The binder covers a patch made mostly of loops, edged by a strand and a helix, on an RNA methyltransferase from Bacteroidota. The target sequence may be just one domain of the enzyme.

Target sequence: MKKLILDELNRKTTEEFKQAAKKPVIIILDNIRSLHNIGAVFRTADAFLIQKIYLCGITACPPHKEIRKTALGATETVEWEYREDVMQLLKELKEQSVCTIALEQTEGSVMLQDFTLKPDTVYALIFGNEVKGVQQSVVDNCDAVIEIPQEGTKHSLNVSVSAGIAMWDFYRKIAQL

Starting binder, a helical minibinder of 63 residues: DEKIEQDYLVVLLAARKEGLTNAEEERAYELAFRRIIMGEELTPEELAEMREEARKVRRRMGQ

On this surface, the target's loops present R33, the stretch from G57 to C61, and the acidic pair E84 and D85, while the strand contributes Y82. All structures and binding outcomes here come from a prediction model, not from experiment. Each round makes substitutions in the reference, the best binder so far, and is compared with it.

## Round 1

Q: What follows from E to T at position 2, F to A at position 33, I to V at position 36 and I to A at position 37?

A: The variant is far inferior by the score and has no reliable pose. In binder helix 2, F33 rests on target Y82, and I37 lies against target I58, C61 and Y82. Trimming both plausibly removes hydrophobic contact. Binder E2 and I36 only graze the target.

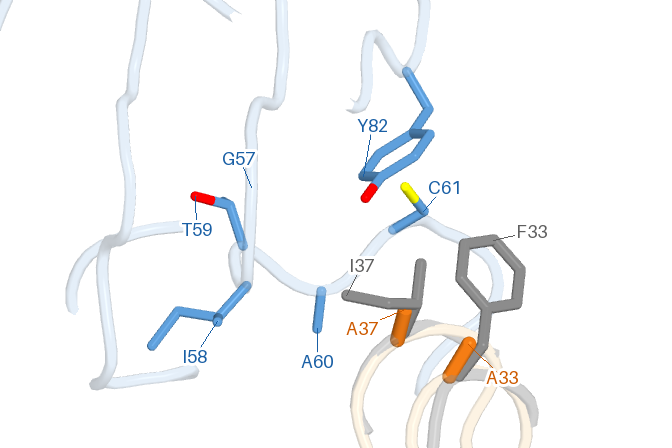
Binder positions 33 and 37 as alanine, overlaid on the reference pose near target I58, C61 and Y82, with old side chains gray, new ones orange and target residues blue. Here and below, any dashes link polar atoms that lie close in one sampled model; the text counts only contacts that most of the models share.

## Round 2

Q: How do E to D at position 5 and K to R at position 17 fare?

A: The calculation strongly disfavors them, finding no dependable placement. In binder helix 1, E5 has no lasting target contact and K17 forms a salt bridge with target D85. Both substitutions preserve charge, so the contacts offer little explanation.

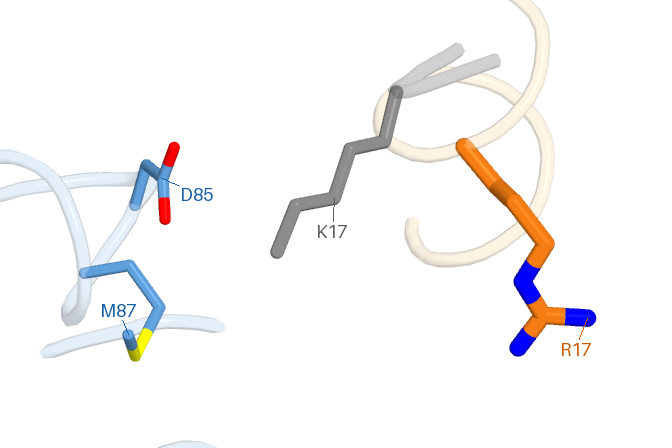
K to R at position 17, overlaid on the reference pose near target D85 and M87.

## Round 3

Q: What about F to R at position 33 with R to Y at position 35?

A: The pair is predicted to be highly deleterious, leaving the pose uncertain. A charged chain replaces the binder's aromatic ring against target Y82, while binder R35 has no regular partner on the target. Neither substitution can be blamed individually.

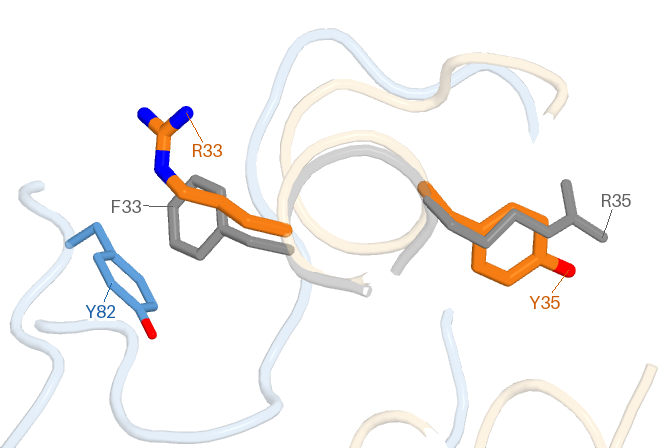
Binder R33 and Y35, overlaid on the reference pose near target Y82.

## Round 4

Q: And E to A at position 24 with F to R at position 33?

A: This is predicted to be roughly neutral, and the reference stays. Binder position 24 makes no steady contact either way. The new arginine still leans on target Y82, although binder I37 loses touch with target I58. A ring is evidently dispensable at position 33, perhaps because arginine also offers a long, partly flat surface.

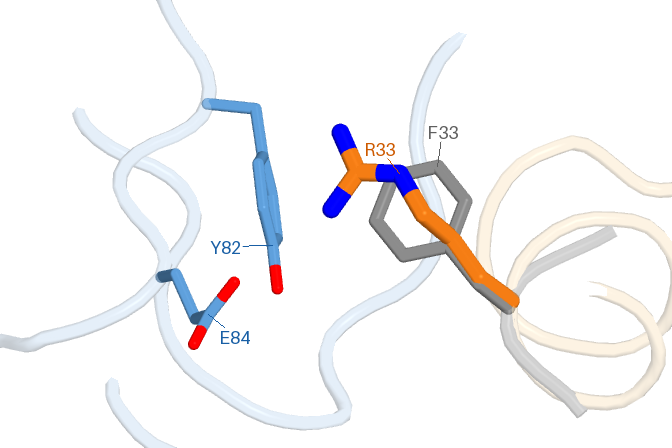
F to R at position 33, with target Y82 and E84.

## Round 5

Q: What happens with L to W at position 13 and I to M at position 37?

A: The result is much inferior by the score, with no trustworthy pose. Binder L13, in helix 1, fits against target G57 and E84, where tryptophan may be too bulky. Methionine keeps position 37 hydrophobic but lacks the branching that may suit the surface around target C61.

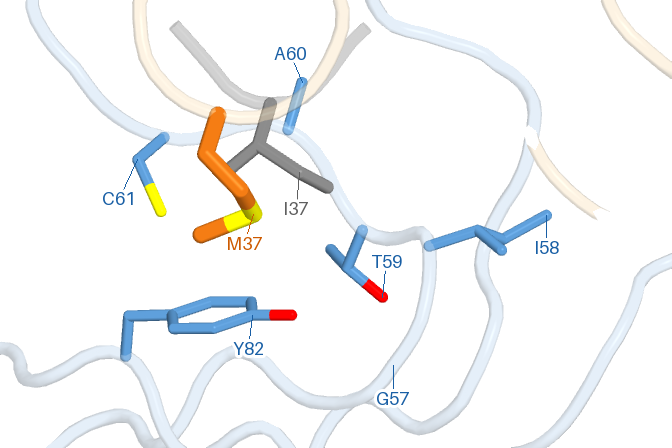
I to M at position 37, overlaid on the reference pose near target I58, C61 and Y82.

## Round 6

Q: How does the binder take E to R at position 2, L to I at position 9, L to F at position 13 and R to K at position 16?

A: These are heavily disfavored, and no clear pose emerges. All lie in helix 1, where L9 contacts target I58 and R16 pairs with target E84. Reshaping the leucines could disturb the fit, and lysine's shorter reach could strain the salt bridge.

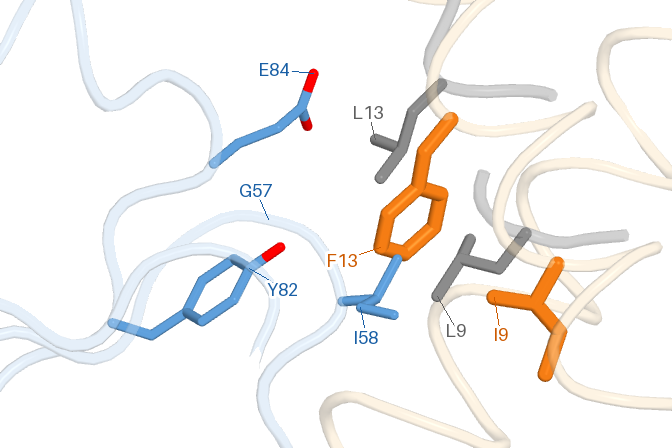
Binder I9 and F13, overlaid on the reference pose near target G57, I58, Y82 and E84.

## Round 7

Q: What comes of K to I at position 17 and I to T at position 37?

A: The predicted effect is severely deleterious, and the placement is unreliable. Isoleucine cannot form a salt bridge with target D85, and threonine brings a hydroxyl into the hydrophobic contact with target I58, C61 and Y82. Either could be costly.

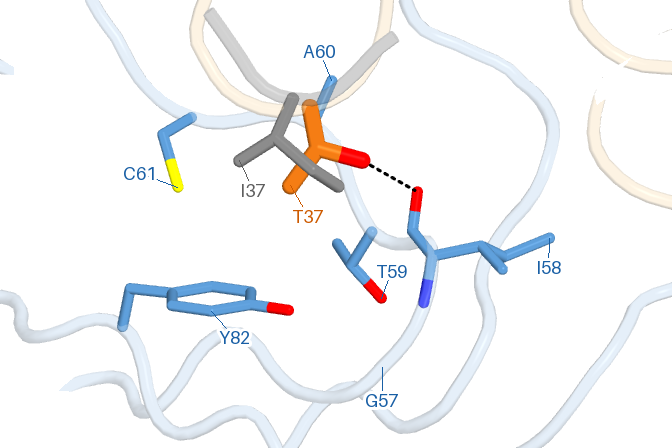
I to T at position 37, with target I58, C61 and Y82.

## Round 8

Q: How do Q to Y at position 6 and F to W at position 33 compare?

A: They are far inferior by the score, without a convincing pose. Binder Q6, in helix 1, lies along target R33 and hydrogen-bonds to its backbone. A rigid tyrosine may not reproduce that geometry, and tryptophan could crowd target Y82.

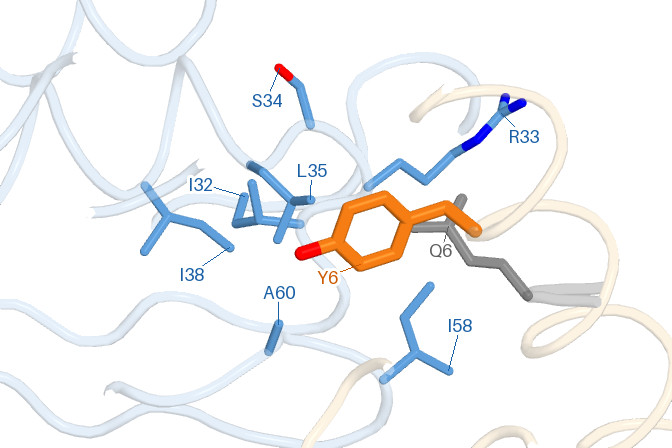
Q to Y at position 6, with target R33, S34, L35 and I58.

## Round 9

Q: What about L to V at position 13 with I to M at position 37?

A: The calculation disfavors this by a wide margin and cannot place the binder with confidence. Valine may fall short of target G57 and E84. Methionine is shared with round 5, which casts suspicion on it, though position 13 changes both times.

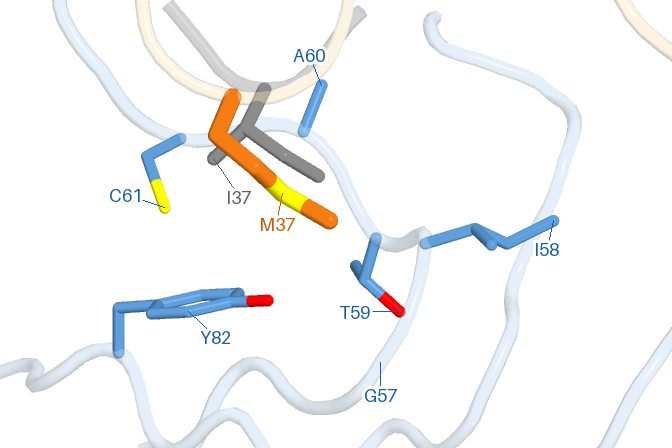
I to M at position 37, overlaid on the reference pose near target G57 to C61 and Y82.

## Round 10

Q: What results from D to Y at position 7, R to W at position 16, K to E at position 17 and F to W at position 33?

A: The set is predicted to be very deleterious, with no settled pose. It removes the charges through which binder D7, R16 and K17 pair with target R33, E84 and D85, respectively. The new glutamate may also repel the acidic loop.

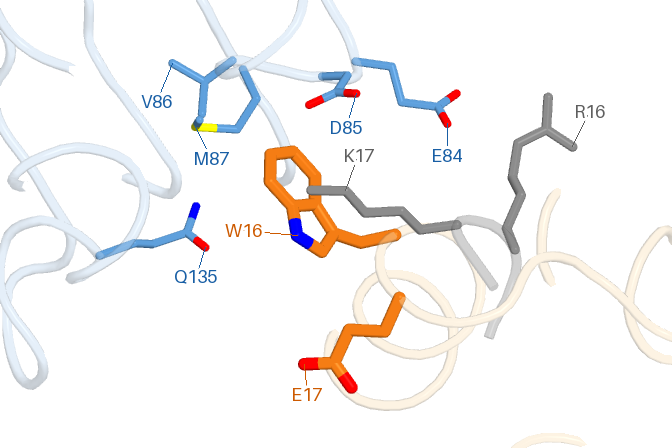
Binder W16 and E17, overlaid on the reference pose near target E84 and D85.

## Round 11

Q: What do I to M at position 4 and E to D at position 5 do?

A: The variant is superior by the score and becomes the reference. Neither helix 1 position holds a target contact before or after, so the contacts leave the gain unexplained. Aspartate at position 5, also present in round 2, is clearly not harmful in every setting.

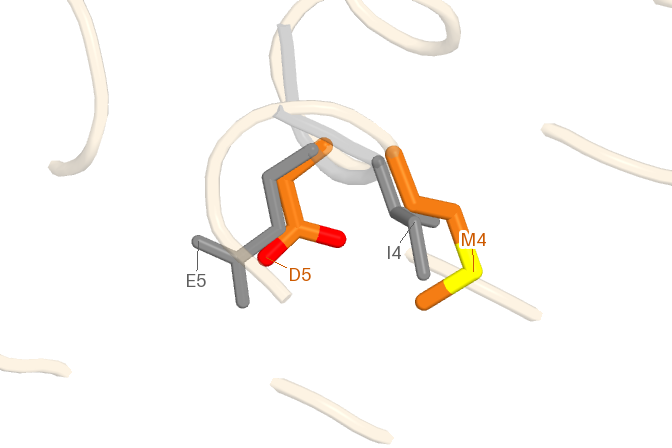
Binder M4 and D5, with no target residue close enough to draw.

## Round 12

Q: How do K to R at position 17 and M to F at position 50 fare?

A: They are strongly disfavored, and the pose is in doubt. In this reference, binder K17 only brushes target D85, and M50 in helix 3 has no persistent target contact. The interface suggests no clear cause.

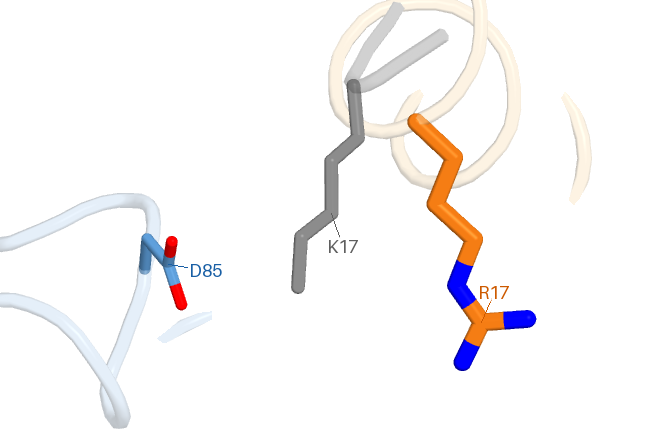
K to R at position 17, overlaid on the reference pose near target D85.

## Round 13

Q: What follows from V to I at position 10 and R to V at position 16?

A: The prediction is sharply deleterious, with no credible pose. Binder V10 sits against target I58, where extra bulk may not fit. Valine at position 16 gives up arginine's salt bridge with target E84 and offers no polar group in return.

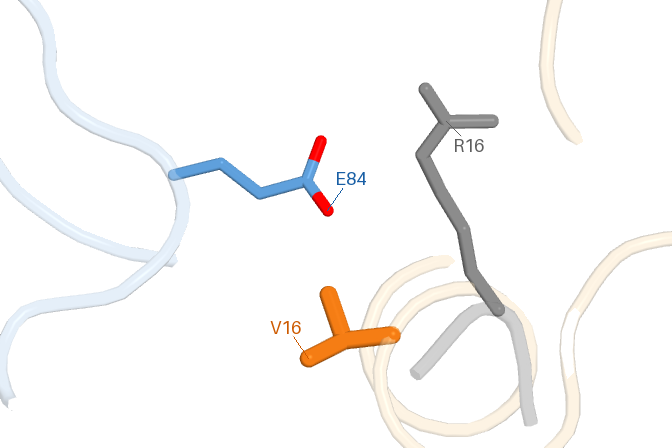
R to V at position 16, overlaid on the reference pose near target E84.

## Round 14

Q: What about L to Q at position 13 with M to G at position 38?

A: This is much inferior by the score, and no firm placement is found. Binder L13 here contacts target G57, I58 and E84, so glutamine makes a hydrophobic contact polar. Binder M38 only skims target P63, but glycine could loosen helix 2 right beside I37.

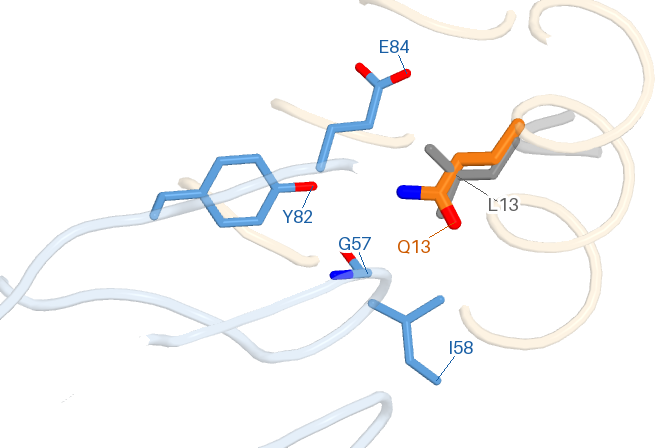
L to Q at position 13, overlaid on the reference pose near target G57, I58, Y82 and E84.

## Round 15

Q: What happens with V to A at position 10, E to A at position 24, F to R at position 33 and R to E at position 55?

A: The calculation favors this set, and all four substitutions enter the reference. Yet contact decreases: binder A10 only grazes target I58, binder R33 has no steady hold on target Y82, and binder I37 leaves target I58. Positions 24 and 55 remain without regular contacts. Round 4's neutral result points tentatively to position 10 or 55, but the contacts do not explain the gain.

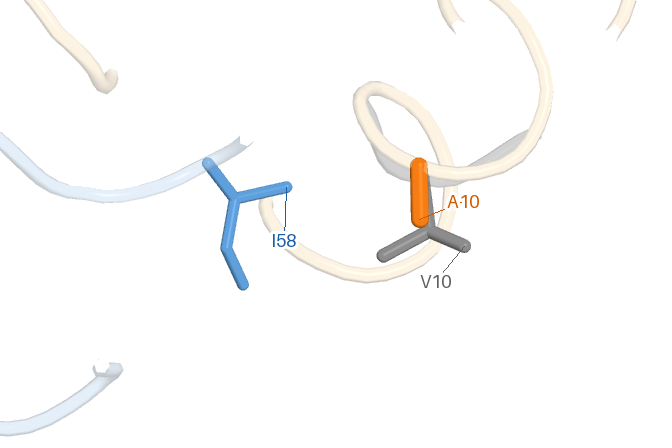
V to A at position 10, with target I58.

## Round 16

Q: How do K to R at position 17 and R to Y at position 35 compare?

A: They are about level by the score, so the reference is unchanged. Binder R17 keeps the salt bridge with target D85 and also lies against it, while Y35 finds no stable partner. Both are tolerated here, so their showing in rounds 2, 3 and 12 probably depends on the surrounding sequence.

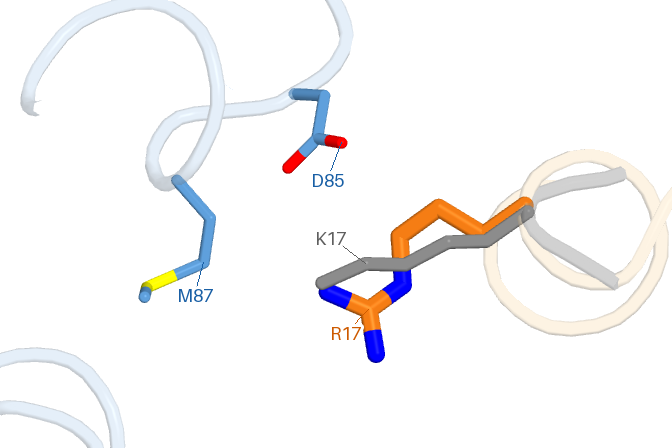
K to R at position 17, with target D85 and M87.

## Round 17

Q: What comes of Q to H at position 6, D to G at position 7, L to A at position 9 and I to Y at position 37?

A: The combination is predicted to be highly deleterious, and its pose is unresolved. It alters both binder residues that hold target R33, shortens the side chain on target I58, and puts a large ring by target C61 and Y82. Any of these might matter.

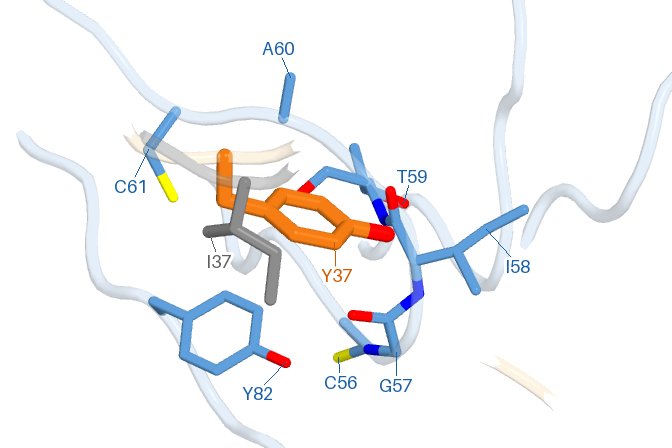
I to Y at position 37, overlaid on the reference pose near target I58, C61 and Y82.

## Round 18

Q: And L to V at position 9 with K to E at position 17?

A: The pair is heavily disfavored, with no dependable pose. Valine has less reach toward target I58, and glutamate replaces the salt bridge to target D85 with likely repulsion.

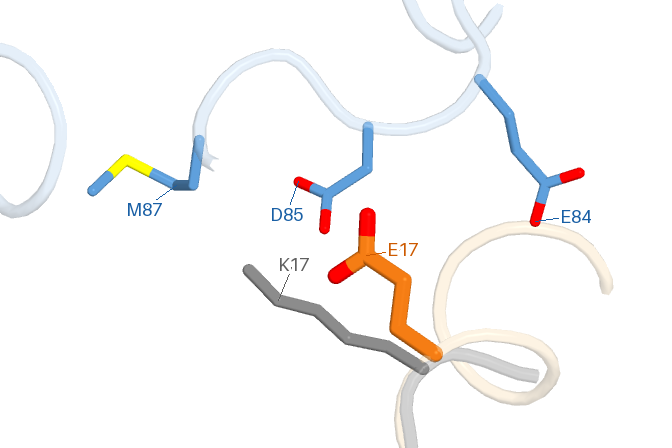
K to E at position 17, overlaid on the reference pose near target E84 and D85.

## Round 19

Q: What do L to Q at position 13 and R to H at position 16 do?

A: They are predicted to be beneficial and are carried forward. Binder Q13 keeps leucine's contact with target G57 and E84, gives up I58, and hydrogen-bonds to target Y82 and the G57 backbone. Binder H16 only brushes target E84, losing the salt bridge, but binder Y29 now lies against E84 and I37 regains target I58. The new hydrogen bonds plausibly help, though neither substitution is tested alone. Round 14's result may therefore reflect its glycine or the earlier reference.

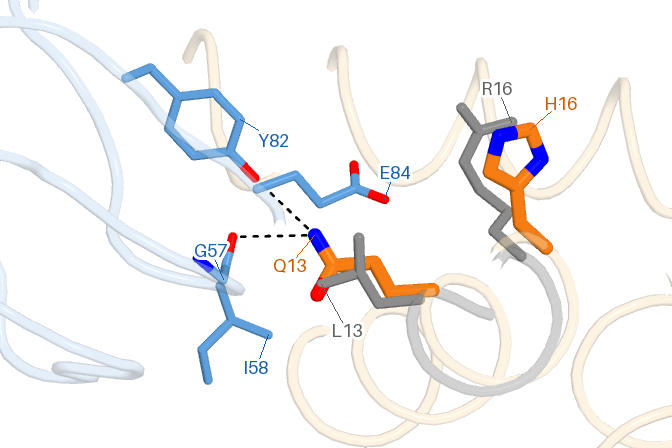
Binder Q13 and H16, with target G57, I58, Y82 and E84.

## The final design

The best design overall combines rounds 11, 15 and 19. It is far superior to the start by the score, and its interface is predicted with confidence.

Final binder: DEKMDQDYLAVLQAAHKEGLTNAAEERAYELARRRIIMGEELTPEELAEMREEAEKVRRRMGQ

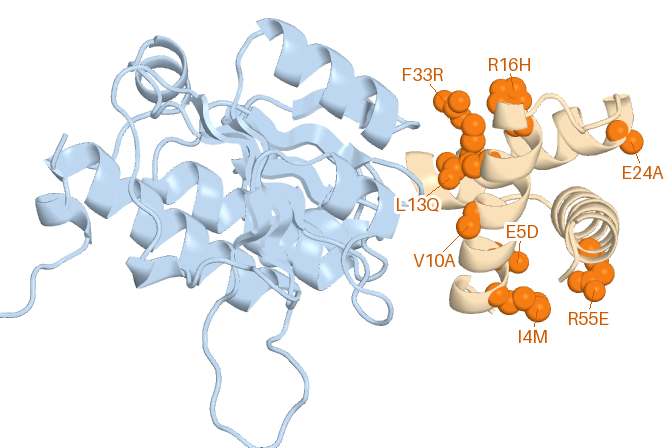
The final complex, with the target pale blue, the binder pale orange and side chains that differ from the start as orange spheres.

## What this target wants

The predictions favor a hydrophobic center bordered by polar pairings. Binder L9 covers target I58, while I37 contacts target I58, C61 and Y82 and makes a backbone hydrogen bond with C61. Every variant replacing either branched side chain fares far worse, though always with other substitutions present.

Target R33 is best served by binder Q6, which hydrogen-bonds to its backbone, and an acidic D7. Target D85 suits a positive charge at binder position 17, lysine or, in one setting, arginine. Target E84 takes a hydrogen bond from binder Y29 and, in the final design, a salt bridge from binder R33, while position 16 holds histidine. At position 13, the best design uses a medium-sized polar side chain, glutamine, to reach target G57 and Y82.

The calculations argue for avoiding bulky rings at binder positions 6, 13 and 37, tryptophan at position 33, an acidic or hydrophobic residue at position 17, and glycine at position 38. These cautions are inferred from combined substitutions, and actual binding remains untested.